# An antibody on the helices of Cyclin-J

The starting design is an antibody Fv whose heavy and light chains sit together on a mostly helical face of the cyclin N-terminal domain of human Cyclin-J. All structures and binding outcomes here are computed predictions, not measurements.

Target sequence: DIHQALRYKELKLPSYKGQSPQLSLRRYFADLIAIVSNRFTLCPSARHLAVYLLDLFMDRYDISIQQLHLVALSCLLLASKFEEKEDSVPKLEQLNSLGCMTNMNLVLTKQNLLHMELLLLETFQWNLC

Starting design: VH: EVQLVQSGAEVKKPGSSVKVSCKASGGTFSKSSISWVRQAPGQGLEWMGGIYLKYRSPNYAQKFQGRVTITADESTSTAYMELSSLRSEDTAVYYCARRLIEGGRVEFSWGQGTLVTVSS VL: NFMLTQPHSVSESPGKTVTISCTRSSGSIRSSPVYWYQQRPGSAPTTVIYRGDKRPSGVPDRFSGSIDSSSNSASLTISGLKTEDEADYYCQSYDYDSSGYVFGGGTKLTVL

This is the structural model for those sequences.
Amino acid sequence: DIHQALRYKELKLPSYKGQSPQLSLRRYFADLIAIVSNRFTLCPSARHLAVYLLDLFMDRYDISIQQLHLVALSCLLLASKFEEKEDSVPKLEQLNSLGCMTNMNLVLTKQNLLHMELLLLETFQWNLC
Amino acid sequence: EVQLVQSGAEVKKPGSSVKVSCKASGGTFSKSSISWVRQAPGQGLEWMGGIYLKYRSPNYAQKFQGRVTITADESTSTAYMELSSLRSEDTAVYYCARRLIEGGRVEFSWGQGTLVTVSS
Amino acid sequence: NFMLTQPHSVSESPGKTVTISCTRSSGSIRSSPVYWYQQRPGSAPTTVIYRGDKRPSGVPDRFSGSIDSSSNSASLTISGLKTEDEADYYCQSYDYDSSGYVFGGGTKLTVL
Repeated sequence: DIHQALRYKELKLPSYKGQSPQLSLRRYFADLIAIVSNRFTLCPSARHLAVYLLDLFMDRYDISIQQLHLVALSCLLLASKFEEKEDSVPKLEQLNSLGCMTNMNLVLTKQNLLHMELLLLETFQWNLC
Repeated sequence: EVQLVQSGAEVKKPGSSVKVSCKASGGTFSKSSISWVRQAPGQGLEWMGGIYLKYRSPNYAQKFQGRVTITADESTSTAYMELSSLRSEDTAVYYCARRLIEGGRVEFSWGQGTLVTVSS
Repeated sequence: NFMLTQPHSVSESPGKTVTISCTRSSGSIRSSPVYWYQQRPGSAPTTVIYRGDKRPSGVPDRFSGSIDSSSNSASLTISGLKTEDEADYYCQSYDYDSSGYVFGGGTKLTVL
């Protein structure tokens, strides 16, 4: 079902060949996902899924650096909902208190999270749980 | 077939509230998001807010924050939009719109619209 | 916060092709998906394009959507224009700064 579909699409992730000026941005946000994932002791499958979602999103959309912080954390939250127990999923307040968010005066809103979840599900056309 | 049927037209006085219903048929209700969009006479479309039915999580346009409440009842497959502290400029046709993501497909439907007239 | 600007009206003859533009005032048009809606007089809107260039089931293939990064705009193109295409057309996208959806002002298409 949805876990199966996400893992199946992870296996089909396209590679970049001699393109994307966003390679350094991708590395930065993949590192952000890894750091936050470790802080909340999320399982490796949640981290890998979050990076996969981020890669798919960045392949389709041109996002500012500020908004990519919101996108990356949204990908992590969505991935944790599929891979973790409910009480292990990070809370919005915890993510907003991260140093990278406070130092940049960034706030992840519930509305942006809902938008990102719906957009990712619509884009990849898998069933909702 | 996916359909949305809205409640009938209403005439309201300034300062009161209105609650418009939007009954969905077809597909799994919880696999939908429902948006509320209004259109004043002779004007364009204006997004008011929506609700993701899986979590029953509403979101609201900043302009309507504090005046609009969006809810849903899964047992009747019905979404609701309530707008309070009505003014004459709230006179409009109110639409619900559904995005259903099911079976690897995305389906869109719009309700027929509900005219709300606010007059003193 | 951004605005989506559409021409107020466009017109074209039956059988011809028309393009309706939707220009984003700040930030990239490619940062969010673009939707297009058709509203015939006296009727509820219908969705004719989602995610920039996808057609819902039942929408004729003469309707197409595109994104142009250089002009920071989206376009709805209708080929083989028919009299029943006479309607108002609205674009829509998501604004991360306001955490909400934004509609363009609408374009009245006249088929003469």

Numbering runs sequentially along each chain rather than by an antibody scheme. Binder residues are labelled heavy or light; all others belong to the target.

Both chains meet the target's helical stretch from Q111 to T123. The light chain's CDR-L3 gathers around N112 and H115, while its CDR-L1 reaches the loop at Y61 and D62. The heavy chain covers L114, L118 and L121. The chains converge on E122, which takes a salt bridge from heavy R99 and a hydrogen bond from light Y35.

Each step makes one substitution in the working design, the best so far, and is compared with it.

## The CDR3 loops along the helix

Q: Does light Y96→F favour binding or disfavour it?

A: Neither, by prediction, so the tyrosine stays. Both rings lie against Q67, H115 and M116, and phenylalanine also touches N112. The hydrogen bond to N112 comes from the binder's backbone, so it survives removal of the hydroxyl, which appears dispensable here.

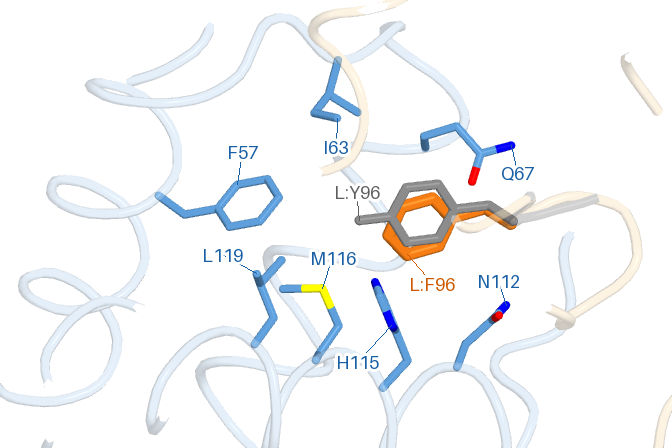
Light Y96→F, with the old side chain gray, the new one orange, and target residues including Q67, H115 and M116 blue. Each close-up shows one of several predicted models, with close polar atoms joined by dashes; the text counts only contacts that most of the models share.

Q: Is heavy I101→F worth making?

A: Probably, yes. A slight gain in binding is predicted, and heavy F101 enters the working design. Isoleucine at this CDR-H3 position meets L121 and E122; phenylalanine keeps both and reaches L118. Covering more of these nonpolar leucines plausibly accounts for the small benefit.

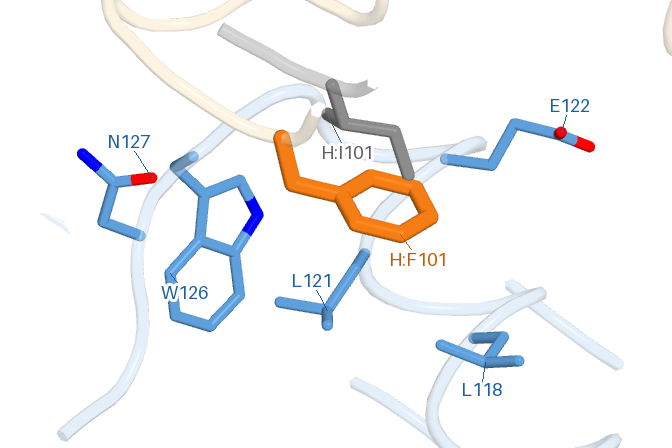
Heavy I101→F beside target L118, L121 and E122.

Q: Would the light S99→G variant be a stronger or a weaker candidate?

A: Stronger, the prediction says, and it is carried forward. The CDR-L3 serine rests against Q111 and hydrogen-bonds to N112, whereas glycine only grazes them. The contacts do not explain the gain. Perhaps the loop benefits from glycine's small size or its wider range of backbone angles.

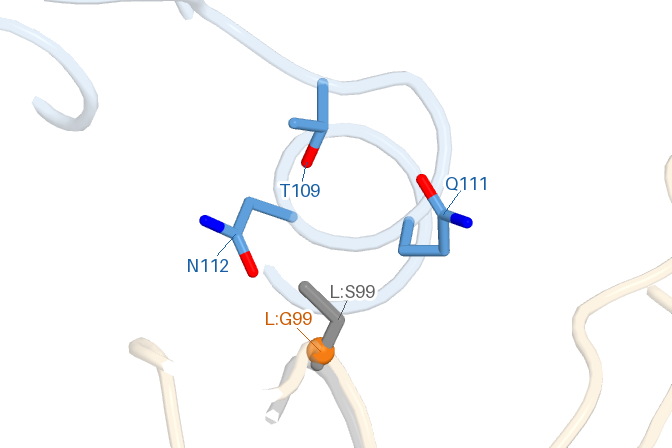
Light S99→G near target T109, Q111 and N112.

## The flanks at CDR-L1 and CDR-H2

Q: Is light S31→G bad news for binding?

A: Neither good nor bad, as modelled, and serine remains. It only brushes Y61, D62 and I63; glycine does likewise and skims F57. Elsewhere, light R30 loses its salt bridge to D62 while hydrogen bonds form to Q67 and Q125, changes that may offset each other.

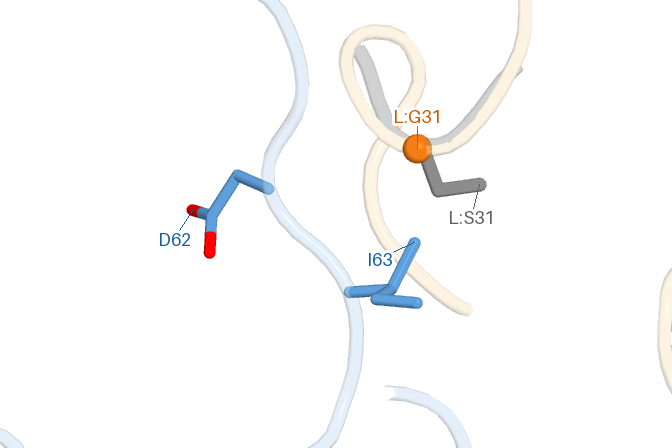
Light S31→G beside target D62 and I63.

Q: Is heavy Y52→W harmful or helpful to the complex?

A: It is predicted to be roughly neutral and is not kept. Tryptophan retains tyrosine's contacts with L114, L118 and L121, reaches W126 and hydrogen-bonds to E117. Meanwhile heavy Y55 gives up its own bond to E117. The larger ring may be partly trading one interaction for another.

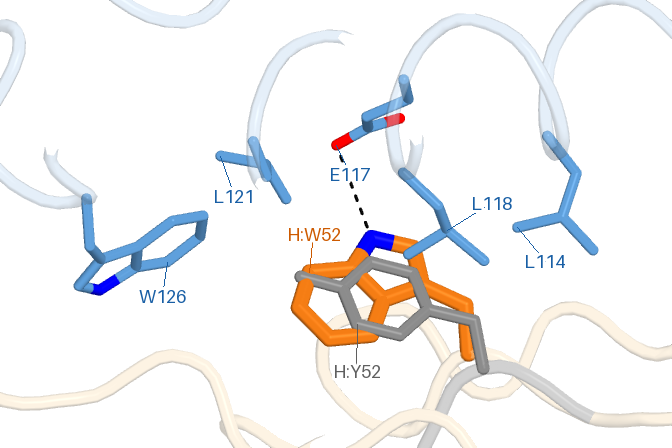
Heavy Y52→W among target L114, E117, L118, L121 and W126.

## CDR-L3 near target Q111 and Q67

Q: If we make light G99→L, do we lose predicted affinity?

A: Yes, predicted affinity falls, so glycine stays. Leucine presses on Q111, which glycine hardly reaches, but light Y94 loses its hydrogen bond to that residue's backbone. With glycine ahead of both serine and leucine, a reasonable inference is that a side chain here hinders the loop's fit.

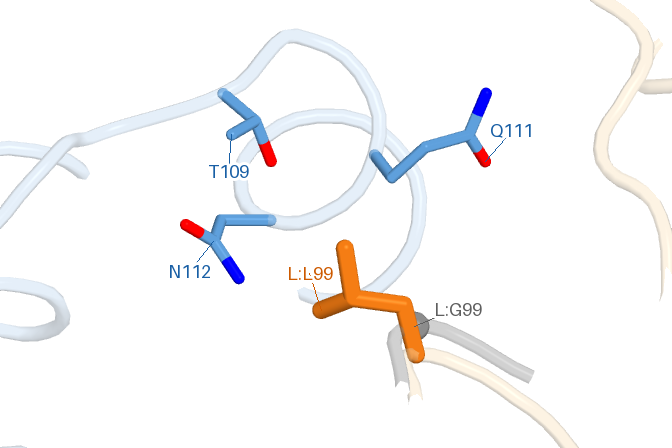
Light G99→L near target T109, Q111 and N112.

Q: Does light Y96→I favour binding or disfavour it?

A: Neither, it seems: predicted binding is similar, and tyrosine is retained. Isoleucine keeps the Q67 contact and the backbone bond to N112, and it reaches L70. It gives up the ring's packing against N112, H115 and M116 and a hydrogen bond to H115. Apparently this position does not require an aromatic ring.

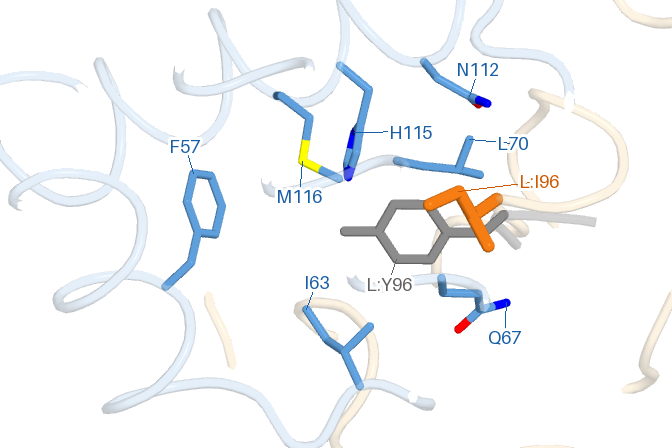
Light Y96→I among target Q67, L70, N112, H115 and M116.

## CDR-H3 around target E122

Q: Is heavy F101→E worth making?

A: Probably not; binding is predicted to fall, and phenylalanine stays. Glutamate still meets L121 and E122 and even hydrogen-bonds to the E122 backbone, but it loses L118. It also places a negative charge beside that of E122. Repulsion and poorer nonpolar coverage probably outweigh the new bond.

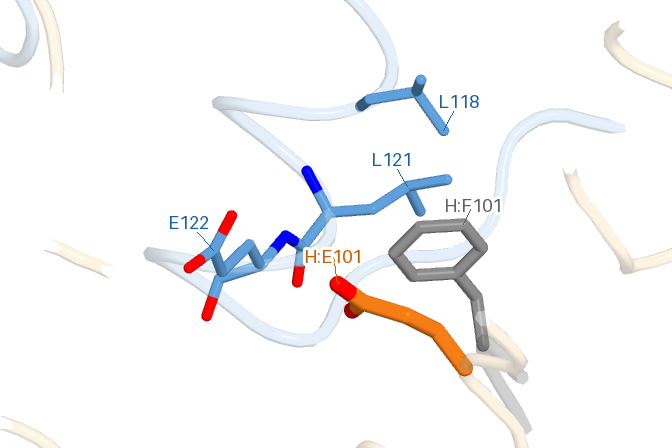
Heavy F101→E against target L118, L121 and E122.

Q: Would heavy R99→L make a stronger or a weaker candidate?

A: Weaker, by prediction, so it is set aside. Arginine forms a salt bridge with E122, while the shorter, uncharged leucine scarcely reaches it. Depriving the target's carboxylate of its positive partner is the likely cost, although light R30 also loses its salt bridge to D62.

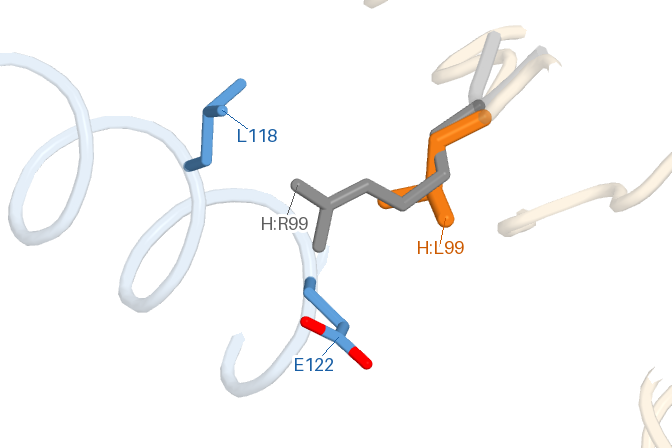
Heavy R99→L near target L118 and E122.

Q: Is heavy V106→H bad news for binding?

A: Yes, predicted binding worsens, and valine remains. Valine makes only glancing contact with E122. Histidine lies against E122 and Q125 and hydrogen-bonds to the backbone of L121 and E122. However, heavy F101 comes off L118 and the salt bridge to D62 disappears, suggesting that the larger residue fits at the expense of other contacts.

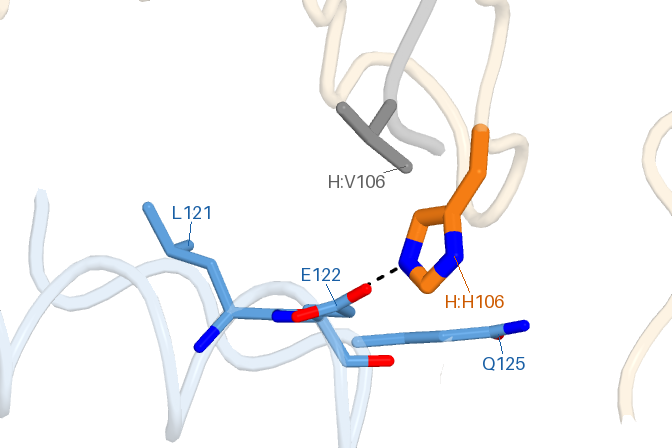
Heavy V106→H beside target L121, E122 and Q125.

## Along the helix from target N112 to L121

Q: Is light Y94→N harmful or helpful to the complex?

A: Harmful, with a large predicted loss, so tyrosine stays. This CDR-L3 residue lies against N112 and H115 while hydrogen-bonding to N112 and the Q111 backbone. Asparagine retains only the H115 contact. Though it can form hydrogen bonds, it is probably too short to reach the same partners.

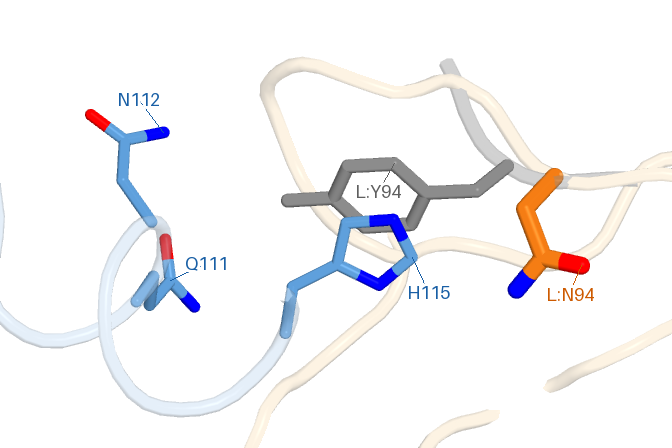
Light Y94→N facing target Q111, N112 and H115.

Q: If we make heavy F101→L, do we lose predicted affinity?

A: Yes, it is expected to fall, and the working design is unchanged. Phenylalanine spans L118, L121 and E122, but leucine holds only E122. Being hydrophobic seems insufficient here: the side chain also needs a shape that reaches the target's leucines.

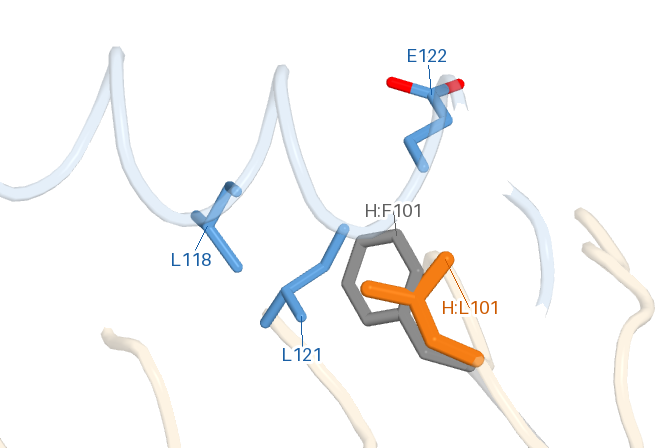
Heavy F101→L against target L118, L121 and E122.

## The heavy chain toward the domain's C-terminal end

Q: Does heavy K31→T favour binding or disfavour it?

A: It disfavours it in the prediction, so lysine is kept. From CDR-H1, lysine hydrogen-bonds to N127, whereas threonine finds no lasting contact. Its shorter reach may be responsible, but light Y94 and light Y96 also lose hydrogen bonds, so the cost may not be purely local.

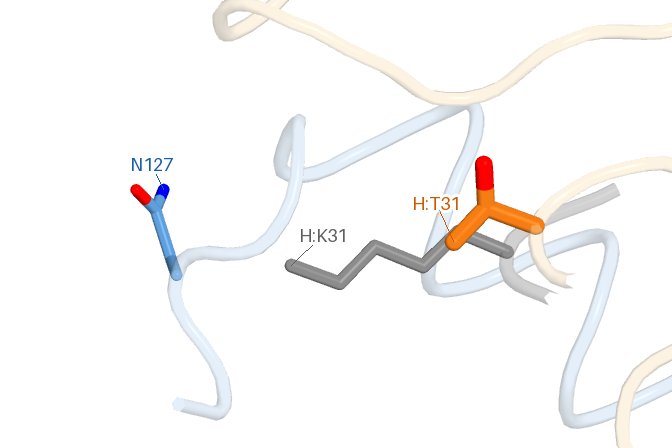
Heavy K31→T near target N127.

Q: Is heavy F101→I, restoring the starting residue, worth making?

A: Not for binding; little change is expected, and phenylalanine stays. Isoleucine loses L118 but keeps L121 and E122, and adds packing and a backbone hydrogen bond at Q125. Phenylalanine's earlier advantage was slight and is not evident in this background. Both put a nonpolar side chain on L121, which may separate them from leucine and glutamate.

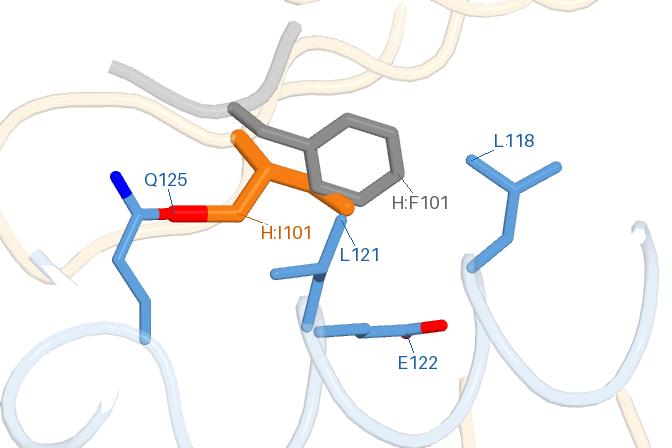
Heavy F101→I beside target L118, L121, E122 and Q125.

Q: Would the heavy K54→L variant be a stronger or a weaker candidate?

A: Neither; it is predicted to be about equivalent and is not adopted. This CDR-H2 lysine only skims L128 and C129, and leucine has no consistent target contact. Removing the charge probably matters little because the lysine is so loosely engaged.

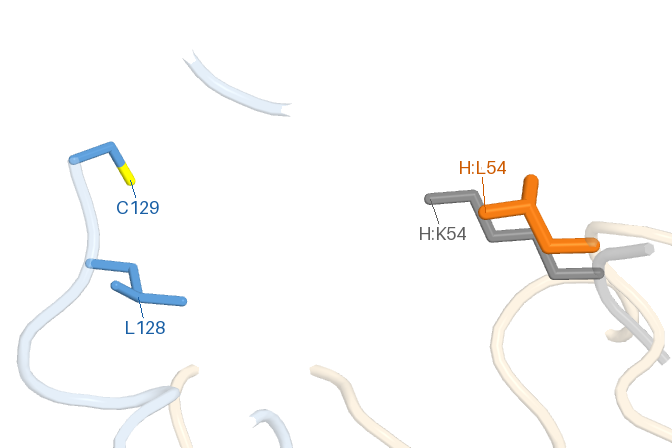
Heavy K54→L near target L128 and C129.

## The surfaces at target L119 and L114

Q: Is light P33→W bad news for binding?

A: Yes, modelled binding is weaker, so proline remains. In CDR-L1 it nestles against Y61, H115 and L119. Tryptophan keeps Y61 and L119 but exchanges H115 for F57, and the backbone hydrogen bond between light R30 and D62 is lost. The bulky ring, or the loss of proline's rigidity, may shift the loop.

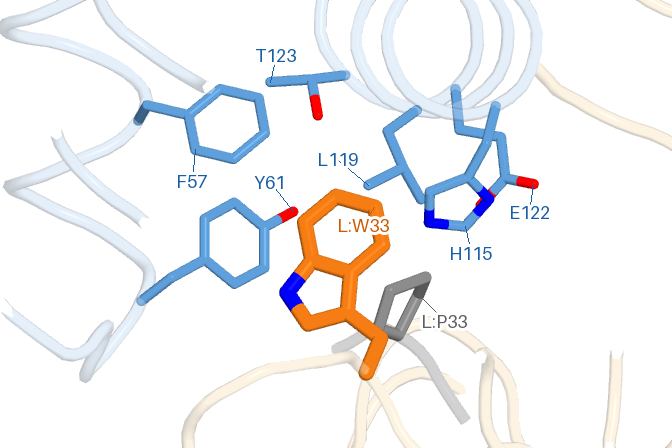
Light P33→W among target F57, Y61, H115 and L119.

Q: Is heavy N59→A harmful or helpful to the complex?

A: Helpful, by prediction, and it joins the working design. Asparagine in CDR-H2 rests on Q111 alone, while alanine meets K110, Q111 and L114. The backbone of neighbouring heavy Y60 gains a hydrogen bond to Q111. The smaller side chain may allow a closer approach, outweighing the loss of heavy Y52's contact with L114 and heavy Y55's bond to E117.

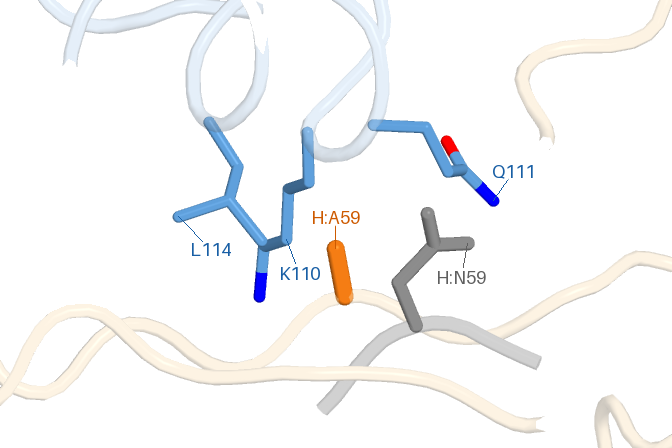
Heavy N59→A against target K110, Q111 and L114.

## The whole interface

The best design overall carries heavy I101→F, light S99→G and heavy N59→A. It is predicted to bind far better than the start, and its interface is modelled with confidence.

Final design: VH: EVQLVQSGAEVKKPGSSVKVSCKASGGTFSKSSISWVRQAPGQGLEWMGGIYLKYRSPAYAQKFQGRVTITADESTSTAYMELSSLRSEDTAVYYCARRLFEGGRVEFSWGQGTLVTVSS VL: NFMLTQPHSVSESPGKTVTISCTRSSGSIRSSPVYWYQQRPGSAPTTVIYRGDKRPSGVPDRFSGSIDSSSNSASLTISGLKTEDEADYYCQSYDYDSGGYVFGGGTKLTVL

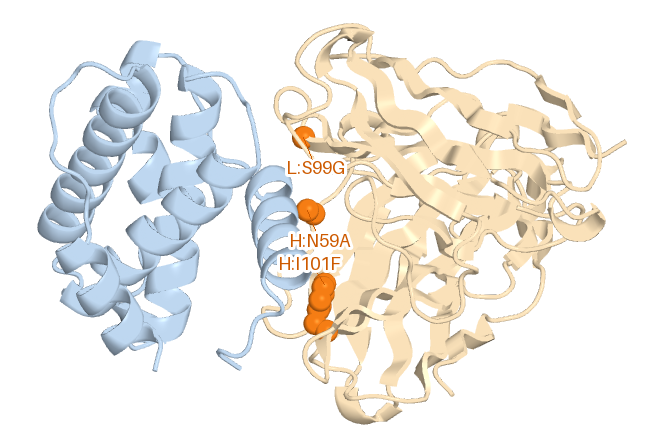
The final complex, with the target pale blue, the binder pale orange and the side chains that differ from the start as orange spheres.

What does Cyclin-J want from a binder? The predictions favour a tyrosine at light 94 to engage Q111, N112 and H115, and an arginine at heavy 99 to pair with E122. At heavy 101 they favour a nonpolar side chain that reaches L121, either phenylalanine or isoleucine. They also prefer proline at light 33, against Y61, H115 and L119, and lysine at heavy 31, within reach of N127.

Near Q111 the predictions favour small residues: glycine at light 99 and alanine at heavy 59. Light 31, light 96, heavy 52 and heavy 54 tolerate the substitutions tried, without gain. The predictions argue against glutamate or leucine at heavy 101, against shortening the side chains that reach N112, E122 and N127 from light 94, heavy 99 and heavy 31, and against extra bulk at light 33, light 99 or heavy 106, even when it brings new contacts.